Designing a minibinder against a Pseudomonas 2OG-Fe(II) oxygenase

Target, a 2OG-Fe(II) oxygenase from Pseudomonas: MSNPLHTDNILRDGSGSGLAVTAVKHQLSCVVFLQECTQGGRLCIHQKTWDPSHERFKVKGELGYREDVISGSNACDYSPRRGDIYVFNPNHYHQILAVSGTTRITMGFFLGNVDDDMKKAIAWS

Starting binder: MRFRVFIFQGDLGGLDPEDDDFELDFDDDDEFEDFDELRLAIVRELLRELFGRRVKRIRMRPVRDARFRFPAEIEIED

The two are predicted to dock like this:
Amino acid sequence: MSNPLHTDNILRDGSGSGLAVTAVKHQLSCVVFLQECTQGGRLCIHQKTWDPSHERFKVKGELGYREDVISGSNACDYSPRRGDIYVFNPNHYHQILAVSGTTRITMGFFLGNVDDDMKKAIAWS
Amino acid sequence: MRFRVFIFQGDLGGLDPEDDDFELDFDDDDEFEDFDELRLAIVRELLRELFGRRVKRIRMRPVRDARFRFPAEIEIED
């Protein structure tokens, strides 16, 4: 029950789609923890950010990247509790580690600005 | 209800990268019928706390692509 090591980048993932969210200039991830699991479920966010040259490390047929891509990168390793909200740029590699015991419940969304003056923003998930 | 907000250091797209962690505290009388209402309440508070912005209007839009759920367009006060 772990997510693979990955990034979220709407400009990369939504390119060519014509979706309104592709007008976003900068993207934030907000993850709300509503229930923690008994064991595991740690959130790890790496200082390394995605770059097009990393596509050679993409796991075929899956959403994640091989751990080689973050080799030597520093990371923050969090133990989320009920009521925690983590805000981060999801272009940093991140992963929620394997869980066991009680079910972890999270609610997430992205927030992005459409213009540099932030007169408009978009939230999605 | 009370939430603790942790900001991971990095490029936050115009945020002050040195913002400290903070708390959101919603009145006990606040009731959220579903996760969408909770998300929008948090969005309003994050925009205020992180960017000093107040929401003028929110418009929910139908999603045509199954990869993306319910984009909310947010108009911000000048």

Nothing was tested at the bench; every structure and every effect on binding was predicted by a model.

For the binder's F68L/I76F variant, expected binding was on par with the starting design, the first incumbent. Leucine at 68 kept the target's L19 and V21 but traded I10 for W124. Phenylalanine at 76 reached further along the target, to K120 and A121, but lost the backbone hydrogen bond to K119. The gains and losses may have cancelled.

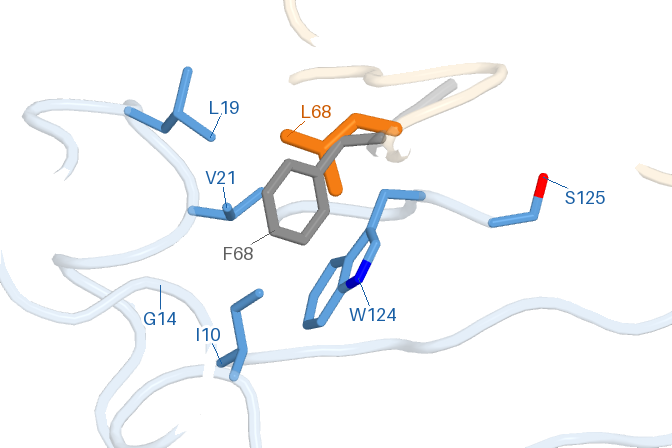
Binder replacement F68L, with the old side chain in gray, the new in orange, and target residues including I10, L19, V21 and W124 in blue. These views use one predicted model apiece and draw its polar contacts as dashes; the description keeps to bonds found in a majority of the models.

The takeaway for F6A/L15F was that predicted binding held steady. Alanine at 6 stopped packing against the target's D84 but preserved the backbone bonds to I85 and V87, which need no large side chain. The loop's F15 added target G112, N113 and M118, while hydrogen bonds were lost elsewhere. The incumbent stayed.

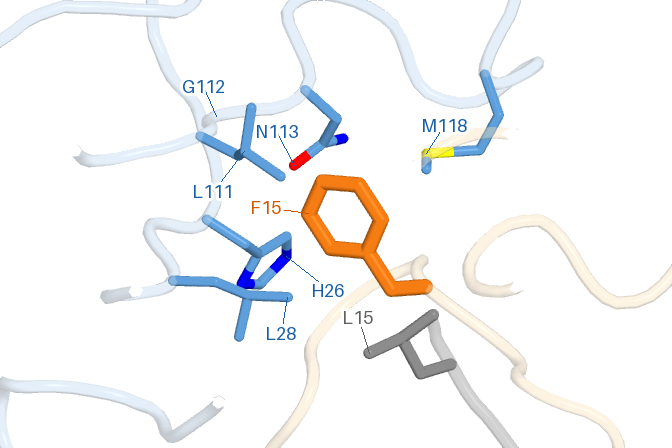
L15F beside target L28, G112, N113 and M118.

After D11P/F35V, the binder showed parity with the incumbent in predicted affinity. Proline, lacking an amide hydrogen, replaced the loop's backbone bond to target N89 with a contact to Q47. The smaller V35 in the binder's helix retained target M107 but no longer reached L34. Neither replacement was kept.

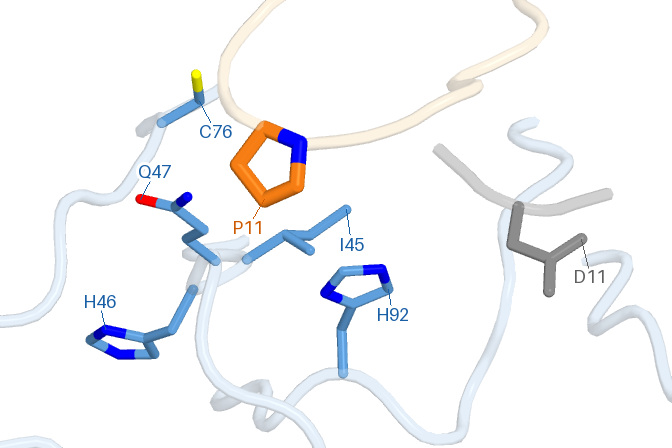
D11P near target I45, Q47 and H92, with the old binder overlaid on the new pose.

With F6K/P71Y in the binder, the computed verdict was improved binding. Lysine preserved the packing and backbone bonds at 6, although it brought a positive charge near the target's R81. On the binder's fourth strand, P71 had only grazed the target, whereas tyrosine lay against L19, V21 and I122 and hydrogen-bonded to the backbone of A20 and V21. A ring with a polar tip plausibly suited that mix of greasy side chains and exposed backbone, but neither replacement was tried alone. The pair became the incumbent.

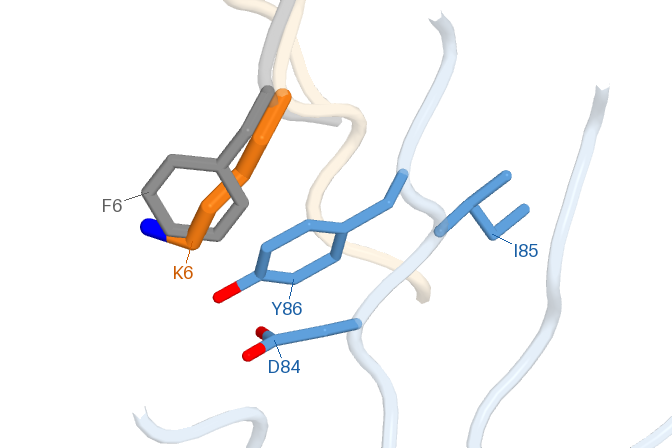
F6K beside target D84, I85 and Y86.

Had F3Y/F51V been adopted, the target was predicted to be held equally tightly. Tyrosine at 3 covered the same target residues as phenylalanine, V32, G83 and I85, and its hydroxyl found no partner there. Valine at 51 touched target M118 but gave up L28, apparently at little net cost. The incumbent remained.

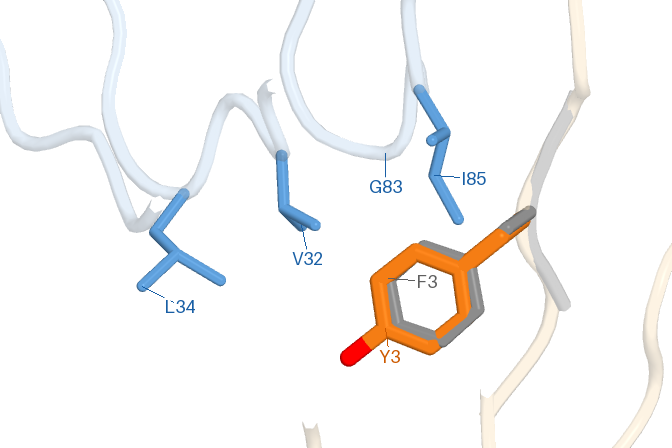
F3Y beside target V32, G83 and I85.

The modeled complex suggested that K6H/I76F left binding unchanged from the incumbent. Histidine removed the like-charge pairing with target R81 and hydrogen-bonded to D84. F76 again spread onto target K120 and A121, this time keeping its backbone bond. These favorable-looking contacts earned the design no promotion, perhaps because the binder's I7 and L12 lost packing.

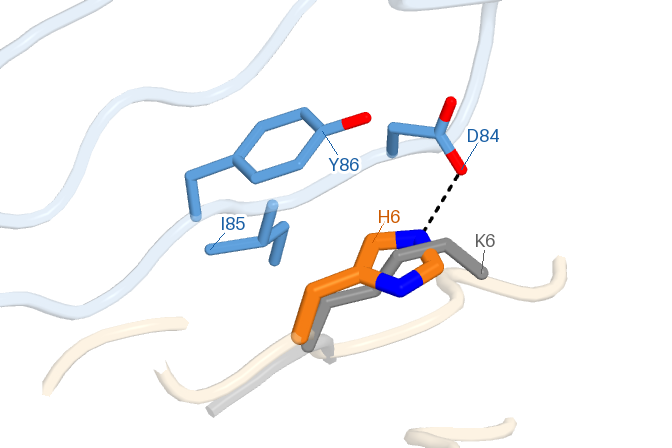
K6H beside target D84, I85 and Y86.

For D11N/E73K, expected binding matched the incumbent's. D11 had been only brushing the target's N89 and H92, and asparagine brushed H26 and L28 instead. Position 73 remained at the fringe, near target A121, despite its reversed charge. Neither side chain engaged firmly, and the design was set aside.

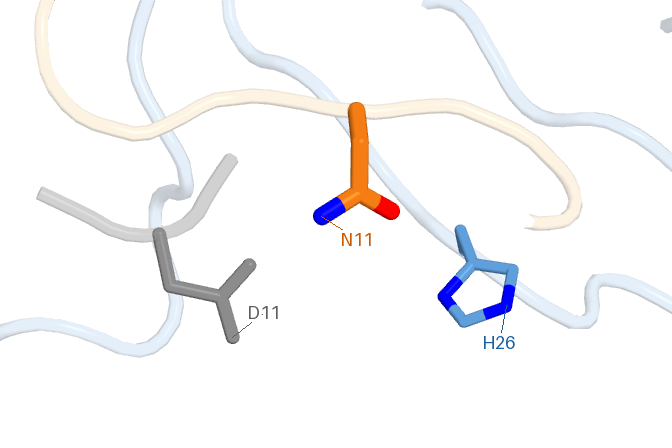
D11N near target H26, with the old binder overlaid on the new pose.

K6F/R69P came down to no real change in predicted binding. Restoring phenylalanine at 6 retained the packing on target D84 and Y86 and the backbone pairing, suggesting that lysine was not essential. Proline at 69 rested against target S125 but forfeited the backbone bond to it. The incumbent stood.

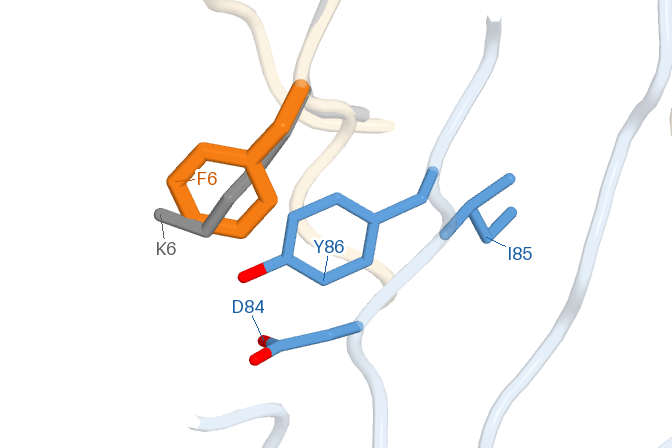
K6F beside target D84, I85 and Y86.

After I7V/D11K, the binder showed a predicted gain in affinity over the incumbent. The shorter V7 largely withdrew from target V87, while K11 packed against H26, where aspartate had made no firm contact at all. Nearby, the binder's F8 gained a backbone bond to target N89, and its L12 settled against H26 and L111. The benefit may have come from a better-seated loop, though it could not be assigned to either replacement. Both were carried forward.

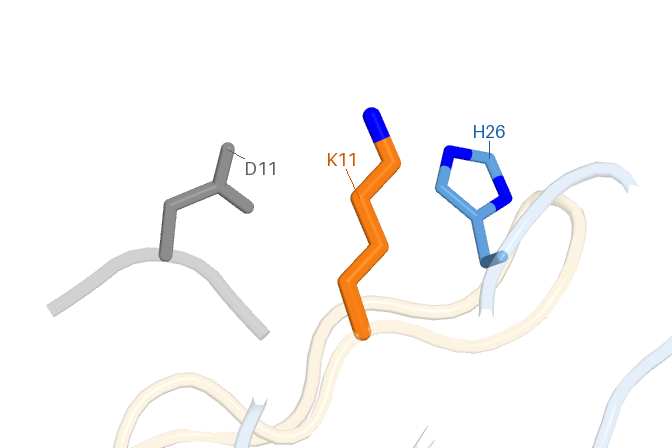
D11K near target H26, with the old binder overlaid on the new pose.

The computed verdict on G10I/I76F was worsened binding. Isoleucine packed against target L28 and V87, where glycine had hardly made contact, and F76 extended to K120 and A121. However, the binder's F8 shifted toward target Y78 and Y86, losing C76, H92 and its bond to N89. A branched side chain may have strained a loop that relied on glycine's flexibility, although G10I was not tested alone. The incumbent was retained.

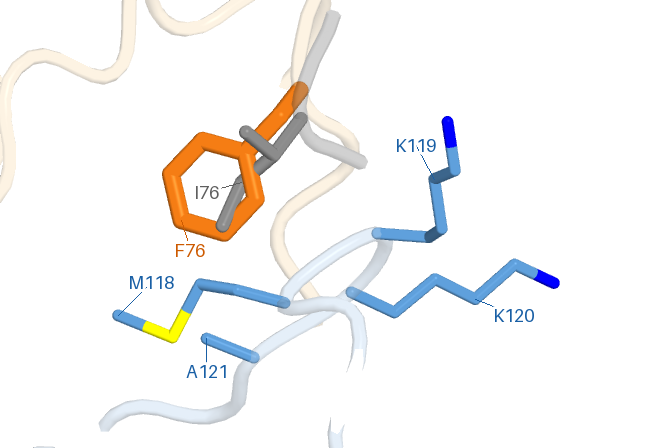
I76F beside target M118, K119, K120 and A121.

With Q9N/R67A adopted, the model would have had the target held about as tightly as before. Q9 had simply leaned on target H92, whereas the shorter asparagine hydrogen-bonded to it and made a backbone bond with N89. Alanine at 67 surrendered arginine's bonds to the backbone of target D13 and S15. One loop's gain may have offset the other's loss, and the incumbent stayed.

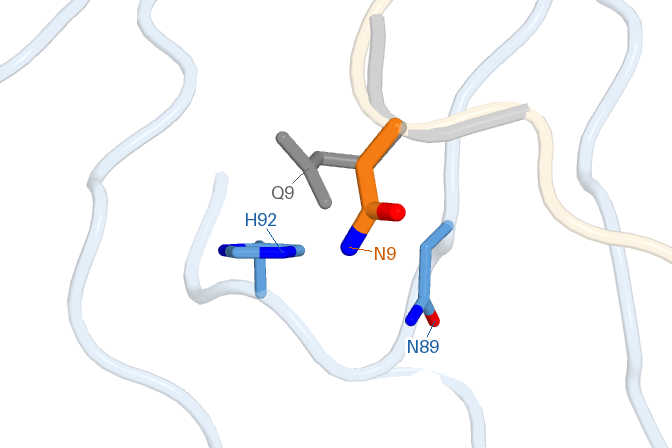
Q9N beside target N89 and H92.

The modeled complex indicated that V55R/I76F loosened binding relative to the incumbent. V55 had made no lasting contact, and arginine reached the backbone of target D117 and M118. F76 merely reproduced isoleucine's contacts. Meanwhile the binder's F8 lost target I45, C76 and the N89 bond, which may have outweighed the new bonds, though why it moved was unclear. The pair was dropped.

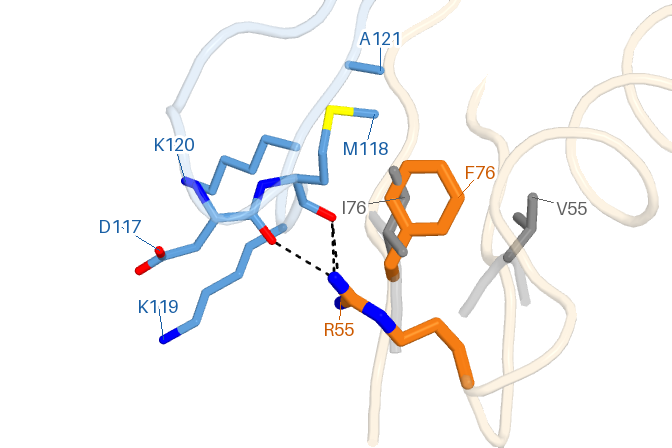
V55R and I76F beside target D117, M118, K119, K120 and A121.

For V5T/F70Y, expected binding was weaker than the incumbent's. Threonine at 5 still touched target I85, and tyrosine at 70 kept A123, W124 and the backbone bond to S125, though not its packing on S125. Each replacement put a hydroxyl into a hydrophobic contact without a new bond to the target, which may have carried a desolvation cost. Several hydrogen bonds also disappeared elsewhere, and the incumbent remained.

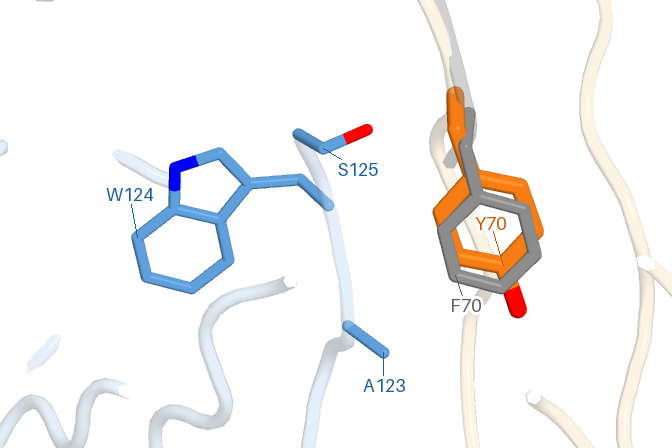
F70Y beside target A123, W124 and S125.

The upshot of L12M/Y71N was that predicted binding deteriorated. L12 had nestled among target H26, L28, L111, G112, N113 and M118, but methionine found no stable contact, and the binder's neighboring G13 lost its bond to H26. The small, polar N71 only skimmed the target's L19, V21 and I122 and lost the bond to V21. Either loss could have explained the result, and neither replacement was kept.

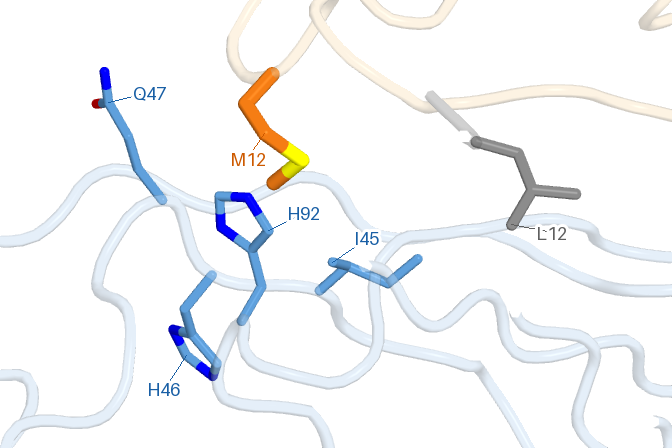
L12M near target I45, H46, Q47 and H92, with the old binder overlaid on the new pose.

After M60V/E75D, the binder was level with the incumbent in predicted affinity. Position 60, on its third strand, made no lasting target contact with either side chain. Aspartate at 75 preserved the negative charge and, like glutamate, only grazed target K119, now along with K120. Both sites seemed peripheral, and the incumbent stood.

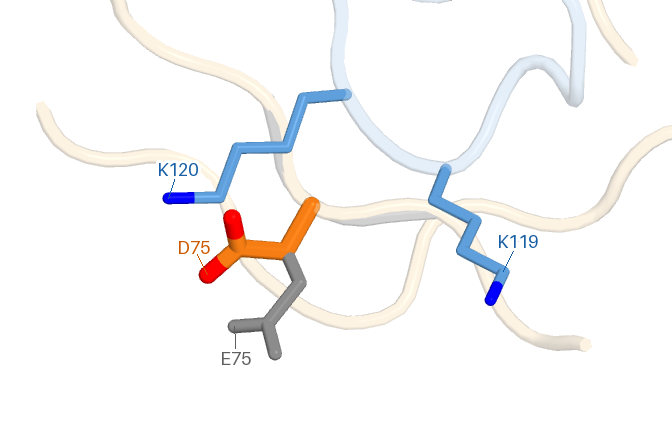
E75D near target K119 and K120.

For R4P/L47R, the computed verdict was far worse binding. R4 had formed a salt bridge with target D84, backbone bonds with G83 and I85, and a bond to the R82 backbone. Proline, which fits poorly in a paired strand, lost all of these. In the helix, R47 exchanged leucine's hydrophobic contact with target L111 for a hydrogen bond to N113, and the binder's F8 also lost contacts. Broken strand pairing was a likely contributor, but the two replacements were not separated. The design was discarded.

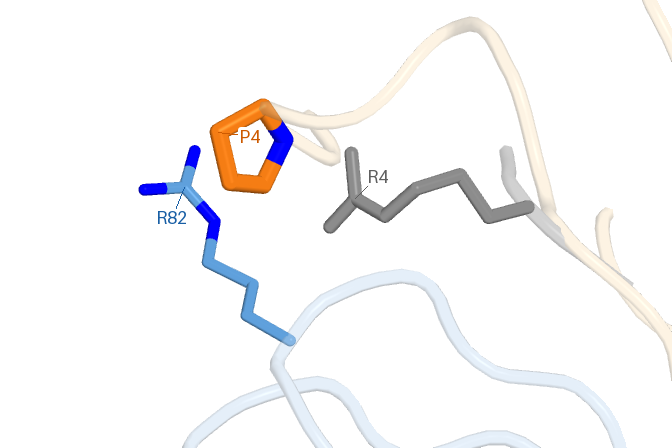
R4P near target R82, with the old binder overlaid on the new pose.

The best design overall carried F6K/I7V/D11K/P71Y. It was predicted to bind better than the starting design, with a confidently modeled interface.

Its sequence: MRFRVKVFQGKLGGLDPEDDDFELDFDDDDEFEDFDELRLAIVRELLRELFGRRVKRIRMRPVRDARFRFYAEIEIED

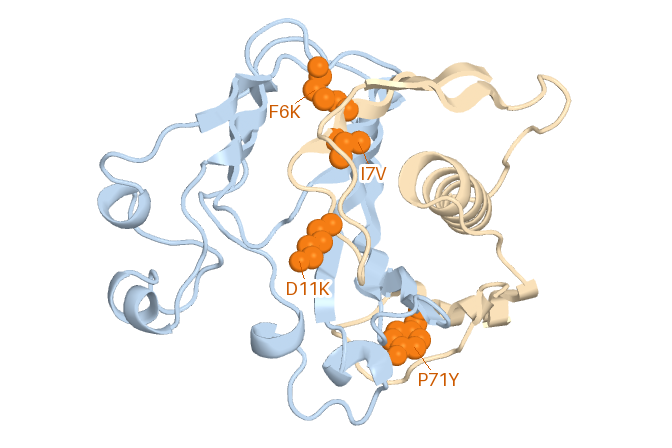
The whole final complex, with the target in pale blue, the binder in pale orange and the side chains that differ from the start as orange spheres.

The predictions favored a binder that paired with two target strands. Binder positions 4, 6 and 8 bonded along the backbone from target G83 to N89, with arginine at 4 meeting D84 and an aromatic ring at 8 against I45, C76, F88 and H92. Position 6 accepted varied side chains. The binder's fourth strand followed target K119 to S125, with phenylalanine at 70 on A123 and W124, and tyrosine at 71 on L19, V21 and I122. The helix presented hydrophobic side chains at 38, 42, 43, 46 and 47 to target C30, I85, V87, M107, F109 and L111. The preferred loop had glycine at 10, lysine at 11 against target H26, and leucine at 12 against L28 and L111.

Since replacements came in pairs, the warnings remained inferences. The predictions argued against proline at binder position 4, bulk at 10, polar replacements at 5, 47 or 70, and giving up L12 or Y71. Enlarging I76 never featured in an improved design, and extra contacts did not pay off when they came with the loss of F8's bond to target N89.